# Side-chain changes in a minibinder against a GyrI-like protein

The target is a GyrI-like domain-containing protein from Bacilli, and the sequence used may represent a single domain of it.

Target sequence: MEVRIEEKDAFNIVGVTKRVPIRFEGLNAEIIELAQSITASQHDTMNCLNDLYPHQVVNASFDFDDTRFEGKGELTHMIGFITAKDNPTDELKQLHVESGTWAVFPSTGPFPQTLQDIWGMIYAEWLPESDYIVTAGPEISFTQNNNSEIKYSEIWLPVKKK

Starting minibinder, 75 residues: MEEEFERLLREFRREYRRAKEEPSREALRKLERLAREIMRLAKETGRYRDRRYSFLGIQFALNKIRELVEEAERQ

The predicted pose of the binder on its target:
């Protein structure tokens, strides 16, 4: 499993949010509903906020219930763009993310199976053996859209050294 | 105590690696017992809030071993 440790400047994520159940199996219907709820106006605004890598929509999870450790509770899911700009509209939400250290896990493979496998390996295998702990920032992922069944993705995990 | 909690985590990781190499119903049951005790202690001691511990990893590990056991049984 490939990993990079990167320092990133502070940024915003601007998009739509929903409080959703924590799930480990199957498709998450609440996240699909959130994606389908994005209006044309919201899409146009978000596409104007594409100034920072990856210059595309990302998924972010944050504000986890304390019961996450036993697979229960809810989290806030955001579908949005990473930007240095402020949110220009009442139709969207903003999450400010402080500068910090990130573990970045690139992958190439079929979507969504490859991402699900990588998330599992991060938590079951990589994190316990690493010199890092997870910090309070959001857990971020994106998948590049192309005409192939084989997709490039990244997972960004906020970390610091033990 | 804290030493016992840390020991259970280390034992879980060792048994997980072994079960990946040789999956069996017995190995899975042992992992499930360890996971239950770890989760119970994490709740009782408040350690579920301590970012040094990756409790999601335990859930993912159990799911992986269940998958491997099921695959082995289909042969």
């Amino acid at each position: 499993m490939e990993v990079r440790i990167e320092e990133k400047d502070a940024f915003n994520i601007v998009g739509v949010t929903k409080r959703v159940p924590i799930r480990f199996e199957g498709l998450n219907a609440e996240i699909i509903e959130l994606a389908q709820s994005i209006t044309a106006s919201q899409h146009d605004t978000m596409n104007c906020l594409n100034d920072l890598y990856p210059h595309q929509v990302v998924n972010a999870s944050f504000d986890f219930d304390d019961t996450r450790f036993e697979g229960k509770g809810e989290l806030t899911h955001m579908i949005g763009f990473i930007t240095a700009k402020d949110n220009p509209t009442d139709e969207l939400k903003q999450l400010h993310v402080e500068s910090g250290t990130w573990a970045v896990f690139p992958s190439t493979g079929p979507f969504p199976q490859t991402l699900q496998d990588i998330w599992g390996m991060i938590y079951a295998e990589w994190l316990p053996e690493s010199d890092y702990i997870v910090t309070a920032g959001p857990e971020i992922s994106f998948t590049q859209n192309n005409n192939s069944e084989i997709k490039y993705s990244e997972i960004w995990l906020p970390v610091k050294k033990k | 105590m804290e030493e016992e909690f840390e020991r259970l985590l280390r034992e879980f990781r060792r048994e997980y690696r072994r079960a990946k190499e040789e999956p069996s119903r017995e190995a899975l049951r042992k992992l499930e017992r360890l996971a239950r005790e770890i989760m119970r202690l994490a709740k009782e001691t408040g350690r579920y809030r301590d970012r040094r511990y990756s409790f999601l990893g335990i859930q993912f590990a159990l799911n992986k071993i269940r998958e491997l056991v099921e695959e082995a049984e289909r042969q």

The site on the target combines helical residues (R68 to E70, and a stretch from Q116 to P128), the strand residue V134, and the loop residues F24, E25 and D66. It offers aromatic surfaces interspersed with acidic side chains. All structures, and all judgements of whether binding rises, falls or holds, are computed rather than measured. Each mutant is made from, and compared with, the best design so far, called the current lead. Changed residues always belong to the binder.

## 1. R49F + F55Y

In helix 3, R49 grazes target D66, while F55 rests against target F69. Predicted binding is reduced, and the mutant has no reliable placement on the target. Removing a positive charge near an aspartate or adding a hydroxyl to a nonpolar contact could each be responsible.

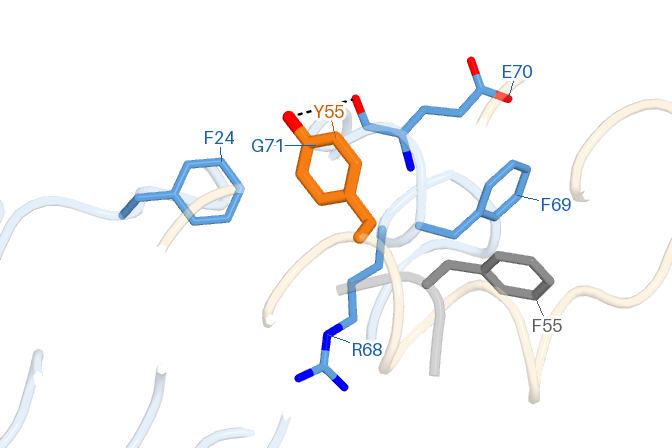
Close-up of F55Y near target F24, R68, F69 and E70, with the old side chain in gray, the new one in orange and target residues in blue. In every panel, a dashed line is a polar contact in that particular model; the discussion ignores those that don't recur across predictions.

## 2. L56Y

L56, in helix 3, lies against target F24, R68 and Y123. With tyrosine here, predicted binding is essentially unchanged, so the starting design remains the lead.

The binder shifts, and Y56 meets target F24, W119, G120 and Y123 while hydrogen bonding to the backbone of Q116 and G120. Other contacts form, but binder F60 leaves target F24 and Y123, and binder M39 leaves target F69. The larger ring seems to be accommodated by trading old contacts for new.

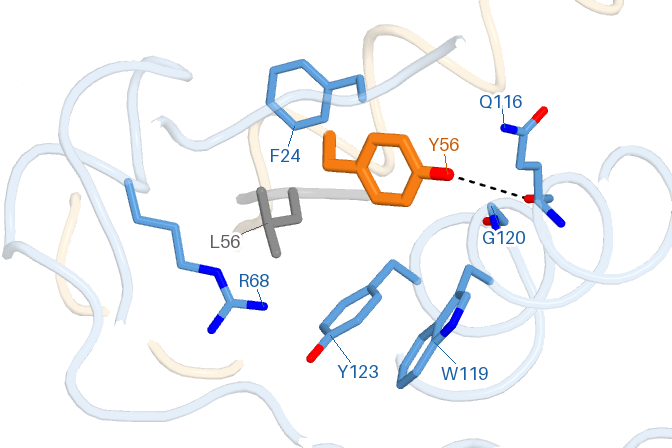
L56Y among target F24, R68, Q116, W119, G120 and Y123.

## 3. R51K + F55K

R51 in helix 3 touches target T135 and A136, and F55 contacts target F69. This mutant is predicted to bind far worse, with no dependable model of the complex. Replacing a ring with a charged side chain beside F69 is a plausible cause, although R51K may contribute.

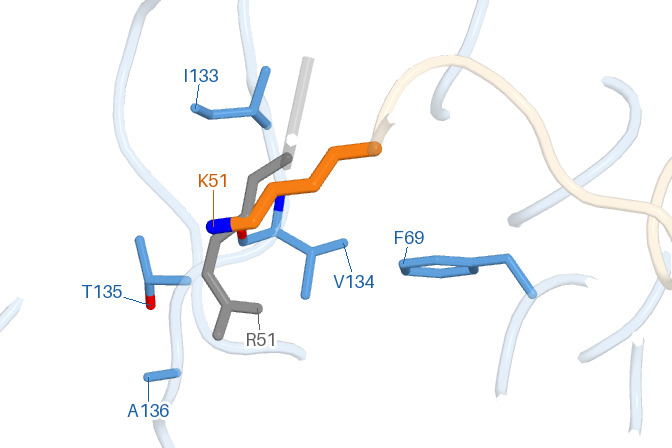
R51K with target F69 and I133 to A136.

## 4. M39F + K43N + F55L + L56E

M39 and K43 in helix 2 join F55 around target F69, and K43 also forms a salt bridge with target E70. L56 contacts target F24, R68 and Y123. Predicted binding falls, and the binder's position becomes uncertain. The lost salt bridge and a carboxylate introduced between aromatic rings are both possible liabilities.

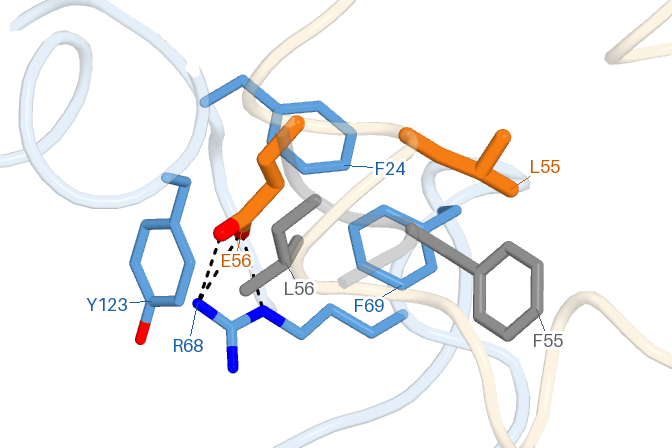
L56E and F55L beside target F24, R68, F69 and Y123.

## 5. Y16V + R51A + S54K + L56A

Y16 in helix 1 touches and hydrogen bonds to target E125, and S54 hydrogen bonds to the backbone of target Y123. R51 meets target T135 and A136, and L56 meets target F24, R68 and Y123. The combination is predicted to bind worse and yields no trustworthy arrangement. Valine cannot supply the tyrosine's hydrogen bond and the alanines offer less surface, so the cost may be cumulative.

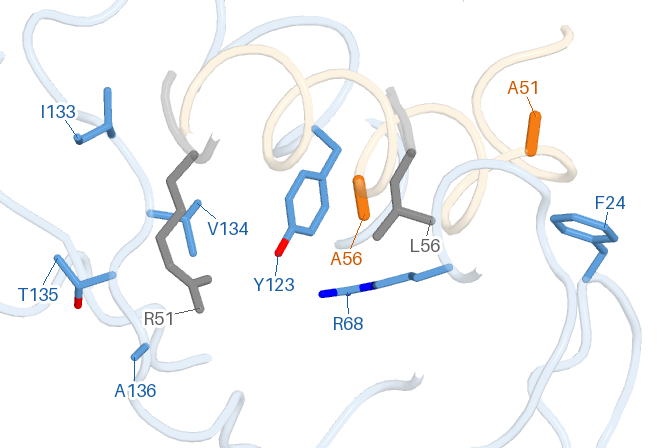
L56A and R51A with target F24, R68, Y123 and I133 to A136.

## 6. F55I

The ring of F55, which rests on target F69, gives way to a branched aliphatic side chain. Predicted binding is improved, and this mutant becomes the current lead.

I55 keeps the F69 contact, and binder F60 now reaches target W119. An aromatic ring is evidently unnecessary at position 55, and the more compact isoleucine may let helix 3 settle more comfortably.

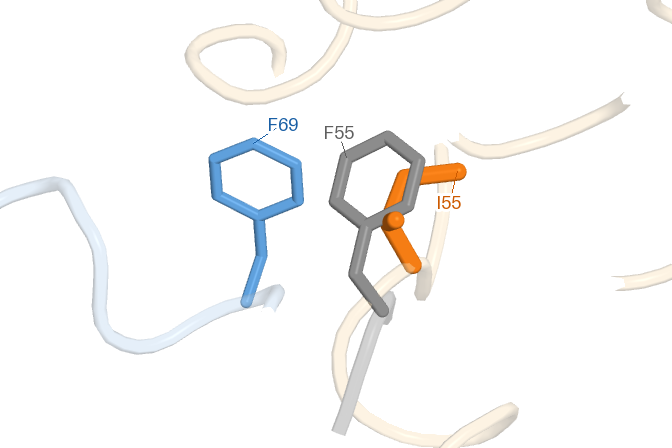
F55I next to target F69.

## 7. L56I + N63I

L56 contacts target F24, R68 and Y123, while N63, two turns along helix 3, only brushes F24. The pair improves predicted binding, and both changes are carried forward.

I56 retains the leucine's partners, and I63 lies against target F24 and E25. Binder Y48 gains contact with target D66, while binder F60 loses target W119. Better nonpolar coverage of F24 is a reasonable explanation, but neither change is tested alone.

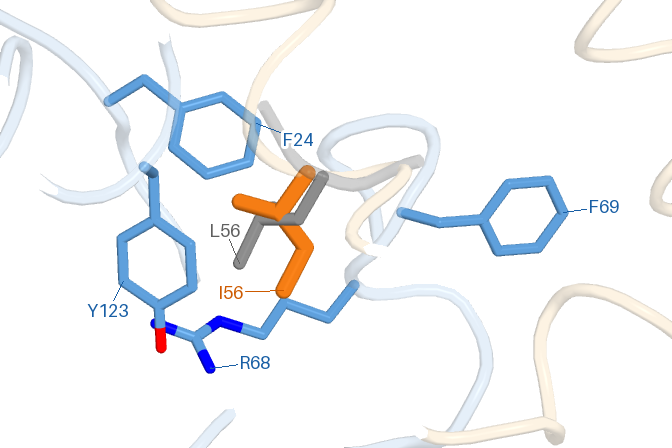
L56I among target F24, R68, F69 and Y123.

## 8. R13Q + R17H + G57A + R66E

In helix 1, R13 touches target P128 and R17 forms a salt bridge with target E129. In helix 3, G57 skims target Y123 and A124, and R66 has no regular partner. Predicted binding drops sharply, leaving no credible complex. The binder becomes more negative opposite an acidic site, and the added methyl at position 57 might also crowd the target helix.

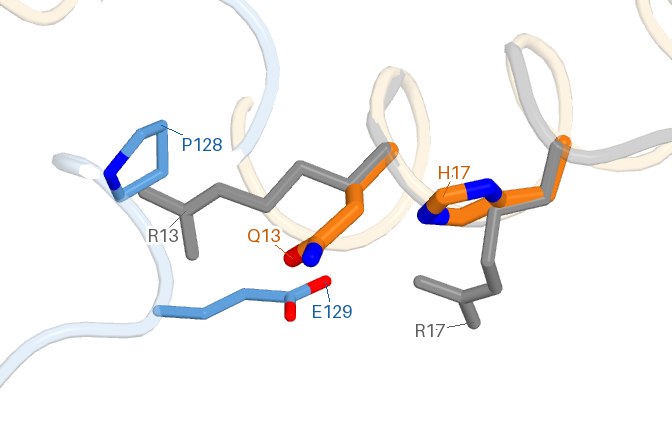
R13Q and R17H near target P128 and E129, with the mutant laid onto the earlier design's pose.

## 9. E37R + M39I + Y48E + E67R

In helix 2, E37 has no lasting target contact and M39 touches target F69. In helix 3, Y48 contacts target D66 and F69, and E67 sits close to the like charge of target E25. The mutant is predicted to bind better and takes over as the current lead, with all four changes.

R67 forms salt bridges with target E25 and D117. R37 remains unpartnered, I39 only grazes F69, and E48 still touches F69. Binder Y53 gains target Y123 and V134, while binder R51 loses target T135. Turning repulsion into attraction at position 67 is the most evident explanation, though it is not isolated.

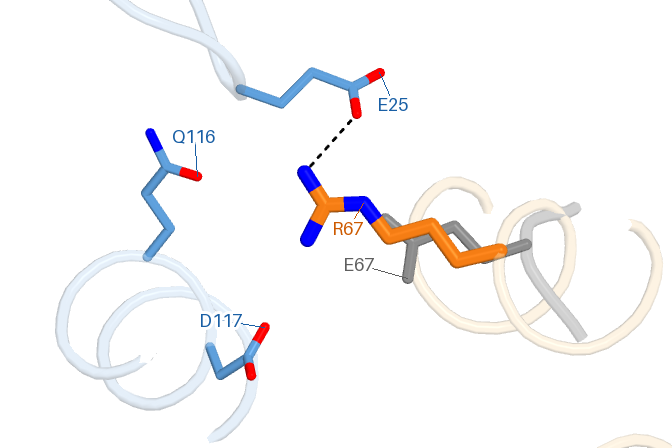
E67R with target E25, Q116 and D117.

## 10. R13Q + Y53K + I55A + F60K

R13 now only brushes target P128. Along helix 3, Y53 contacts target Y123 and V134, I55 contacts target F69, and F60 covers target F24, G120 and Y123. Predicted binding is greatly reduced, and no reliable placement emerges. Lysines and an alanine probably cannot replace so much hydrophobic surface, although the individual costs are unknown.

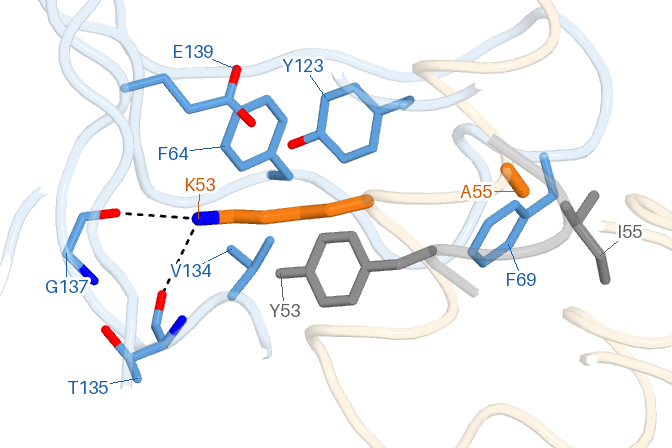
Y53K and I55A with nearby target residues, including F69, Y123 and V134.

## 11. I63L + K64R

I63 lies against target F24 and E25, and its neighbour K64 has no consistent partner. Together these conservative changes make predicted binding far worse.

L63 keeps the same partners, and R64 even touches target M121 and forms a salt bridge with target E125. Elsewhere, binder I56 loses target F24 and binder K43 loses target F69. The new interactions may come at the expense of the central fit, but the contacts do not readily explain so large a decline.

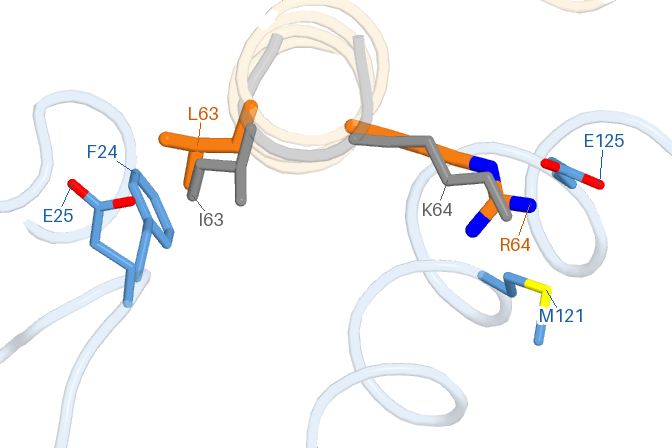
I63L and K64R with target F24, E25, M121 and E125.

## 12. R13I + Y16A + K20L + R67K

R13 grazes target P128, Y16 and K20 hold target E125 by a hydrogen bond and a salt bridge, and R67 pairs with target E25 and D117. The mutant is predicted to bind much worse, and its position is unresolved. Neither alanine nor leucine can satisfy E125, and lysine may span two carboxylates less well than arginine.

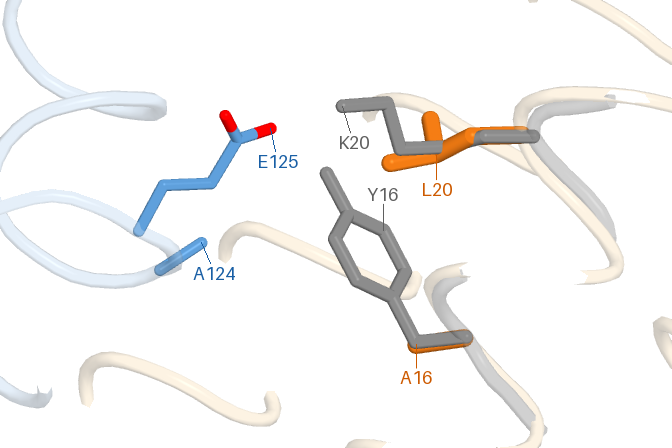
K20L and Y16A near target A124 and E125, with the mutant laid onto the earlier design's pose.

## 13. I56Y

In the current lead, I56 nestles among target F24, R68, F69 and Y123. Tyrosine here causes a large reduction in predicted binding.

Y56 retains only F24 and Y123. Binder K43 loses its salt bridge to target E70, and binder Q59 loses its hydrogen bond to the backbone of target F69. Tyrosine was tolerated in mutant 2, where the binder shifted, so the remodelled interface may be less able to compensate for its bulk.

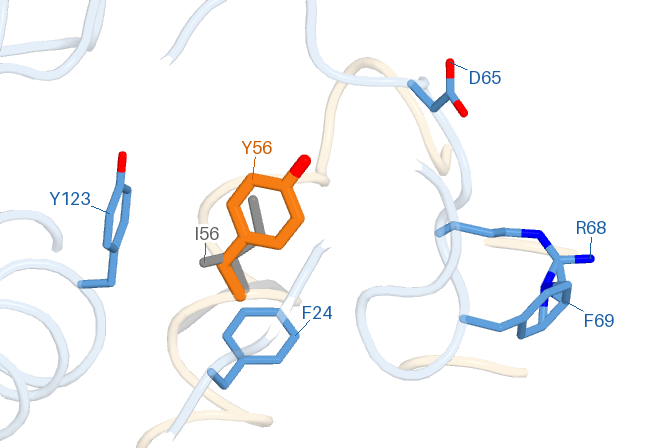
I56Y among target F24, D65, R68, F69 and Y123.

## 14. R10A + D50E

Neither R10 in helix 1 nor D50 in helix 3 makes a persistent target contact. Predicted binding stays about the same, and the changes are not kept. Both new residues remain unpartnered, and binder K43 loses contact with target F69 at no evident cost.

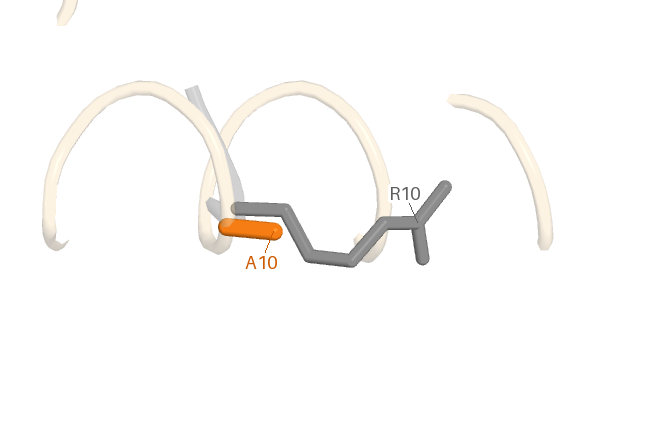
R10A, with no target residue close enough to be drawn.

## 15. D50E

Here the unpartnered D50 is lengthened on its own, keeping its charge. Predicted binding is again essentially unchanged, and the lead stands. E50 finds no partner either. Binder R52 replaces K43 against target F69 and binder E48 approaches the like charge of target E70, apparently with little net effect.

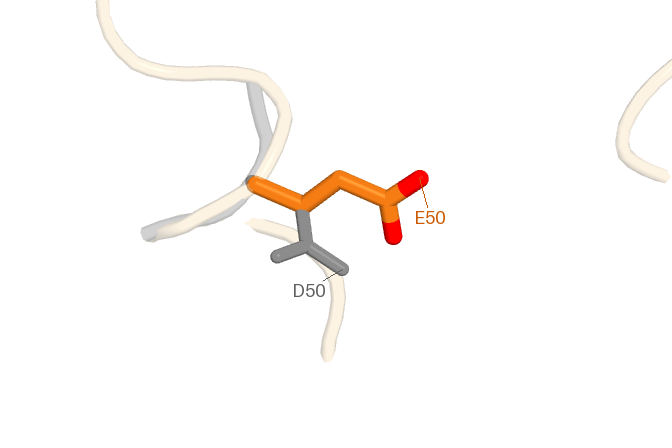
D50E, with no target residue near enough to be shown.

## 16. Y16F + K20Y + I56Y + R67E

Y16 and K20 engage target E125, I56 contacts target F24, R68, F69 and Y123, and R67 pairs with target E25 and D117. Predicted binding is far weaker, with no convincing complex. I56Y is already damaging alone in this lead. The other changes remove a hydroxyl and a charge facing E125 and restore an acid near E25, which probably compounds the problem.

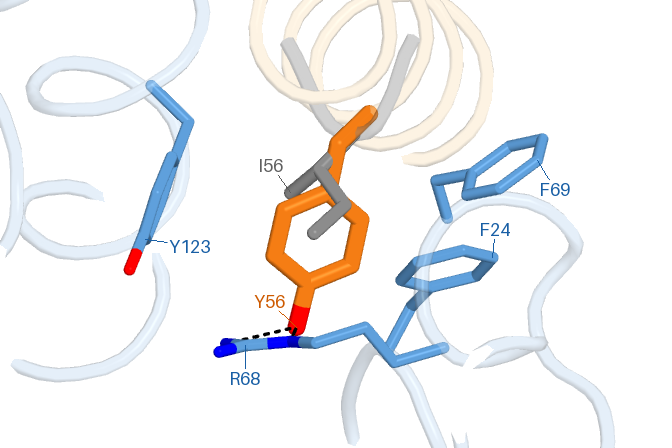
I56Y with target F24, R68, F69 and Y123.

## 17. I39M + R49Q + A61E + R67M

I39 and A61 lightly touch target F69 and A124, respectively. R49 now forms a salt bridge with target D66, and R67 does so with target E25 and D117. A steep fall in predicted binding follows, and the binder cannot be placed with assurance. Neutralizing both arginines while adding a glutamate likely spoils the charge match.

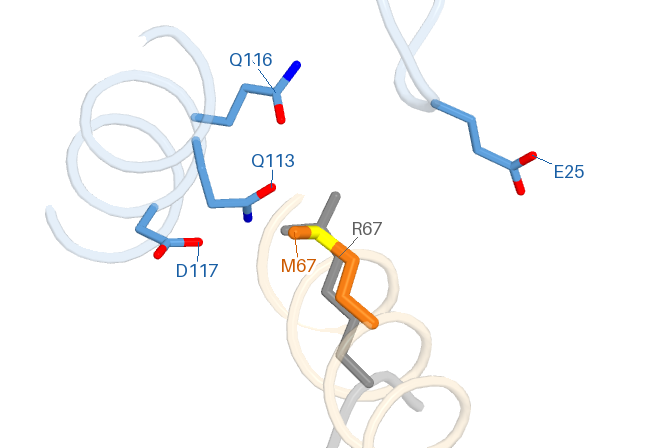
R67M near target E25, Q113, Q116 and D117.

## 18. R29E

R29 in helix 2 has no stable contact with the target. Reversing its charge leaves predicted binding about level, and the change is not adopted. E29 is likewise unpartnered, suggesting that charge matters less away from the interface.

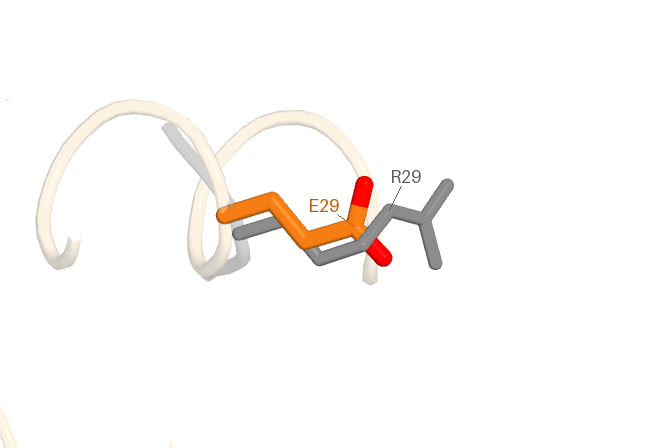
R29E, with no target residue within drawing range.

## The final design and what the target favors

The best design overall is mutant 9, which carries E37R + M39I + Y48E + F55I + L56I + N63I + E67R. It is predicted to bind far better than the starting design, and its interface is modelled with confidence.

Final sequence: MEEEFERLLREFRREYRRAKEEPSREALRKLERLARRIIRLAKETGRERDRRYSIIGIQFALIKIRRLVEEAERQ

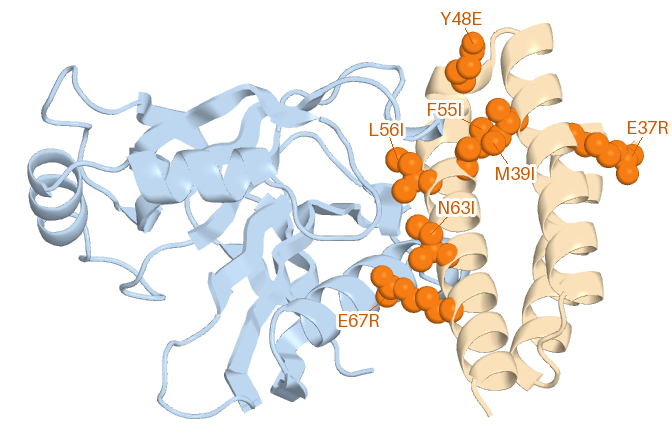
The final complex, with the target in pale blue, the binder in pale orange and side chains that differ from the start as orange spheres.

The predictions favor a hydrophobic face on binder helix 3, fitted to target F24, F69 and Y123. Compact, branched side chains suit binder positions 55, 56 and 63, with the most direct evidence for isoleucine at 55. Binder Y53 and F60 add aromatic surface against Y123, and binder Q59 hydrogen bonds to the backbone of F69.

Around this core, the predictions favor positive charges and hydrogen-bond donors facing the target's acids. Binder R67 meets target E25 and D117, binder R49 meets D66, binder K43 meets E70, and binder Y16 and K20 meet E125. Support for these pairings comes from modelled contacts and combined changes, so their separate importance remains uncertain.

The models argue against tyrosine at binder position 56 in the final interface and, less directly, against charges or alanines in the hydrophobic face and the loss of partners for the target's acids. Extra contacts do not guarantee better predicted binding, as I63L + K64R shows, and the changes tried at binder positions 10, 29 and 50 make little difference.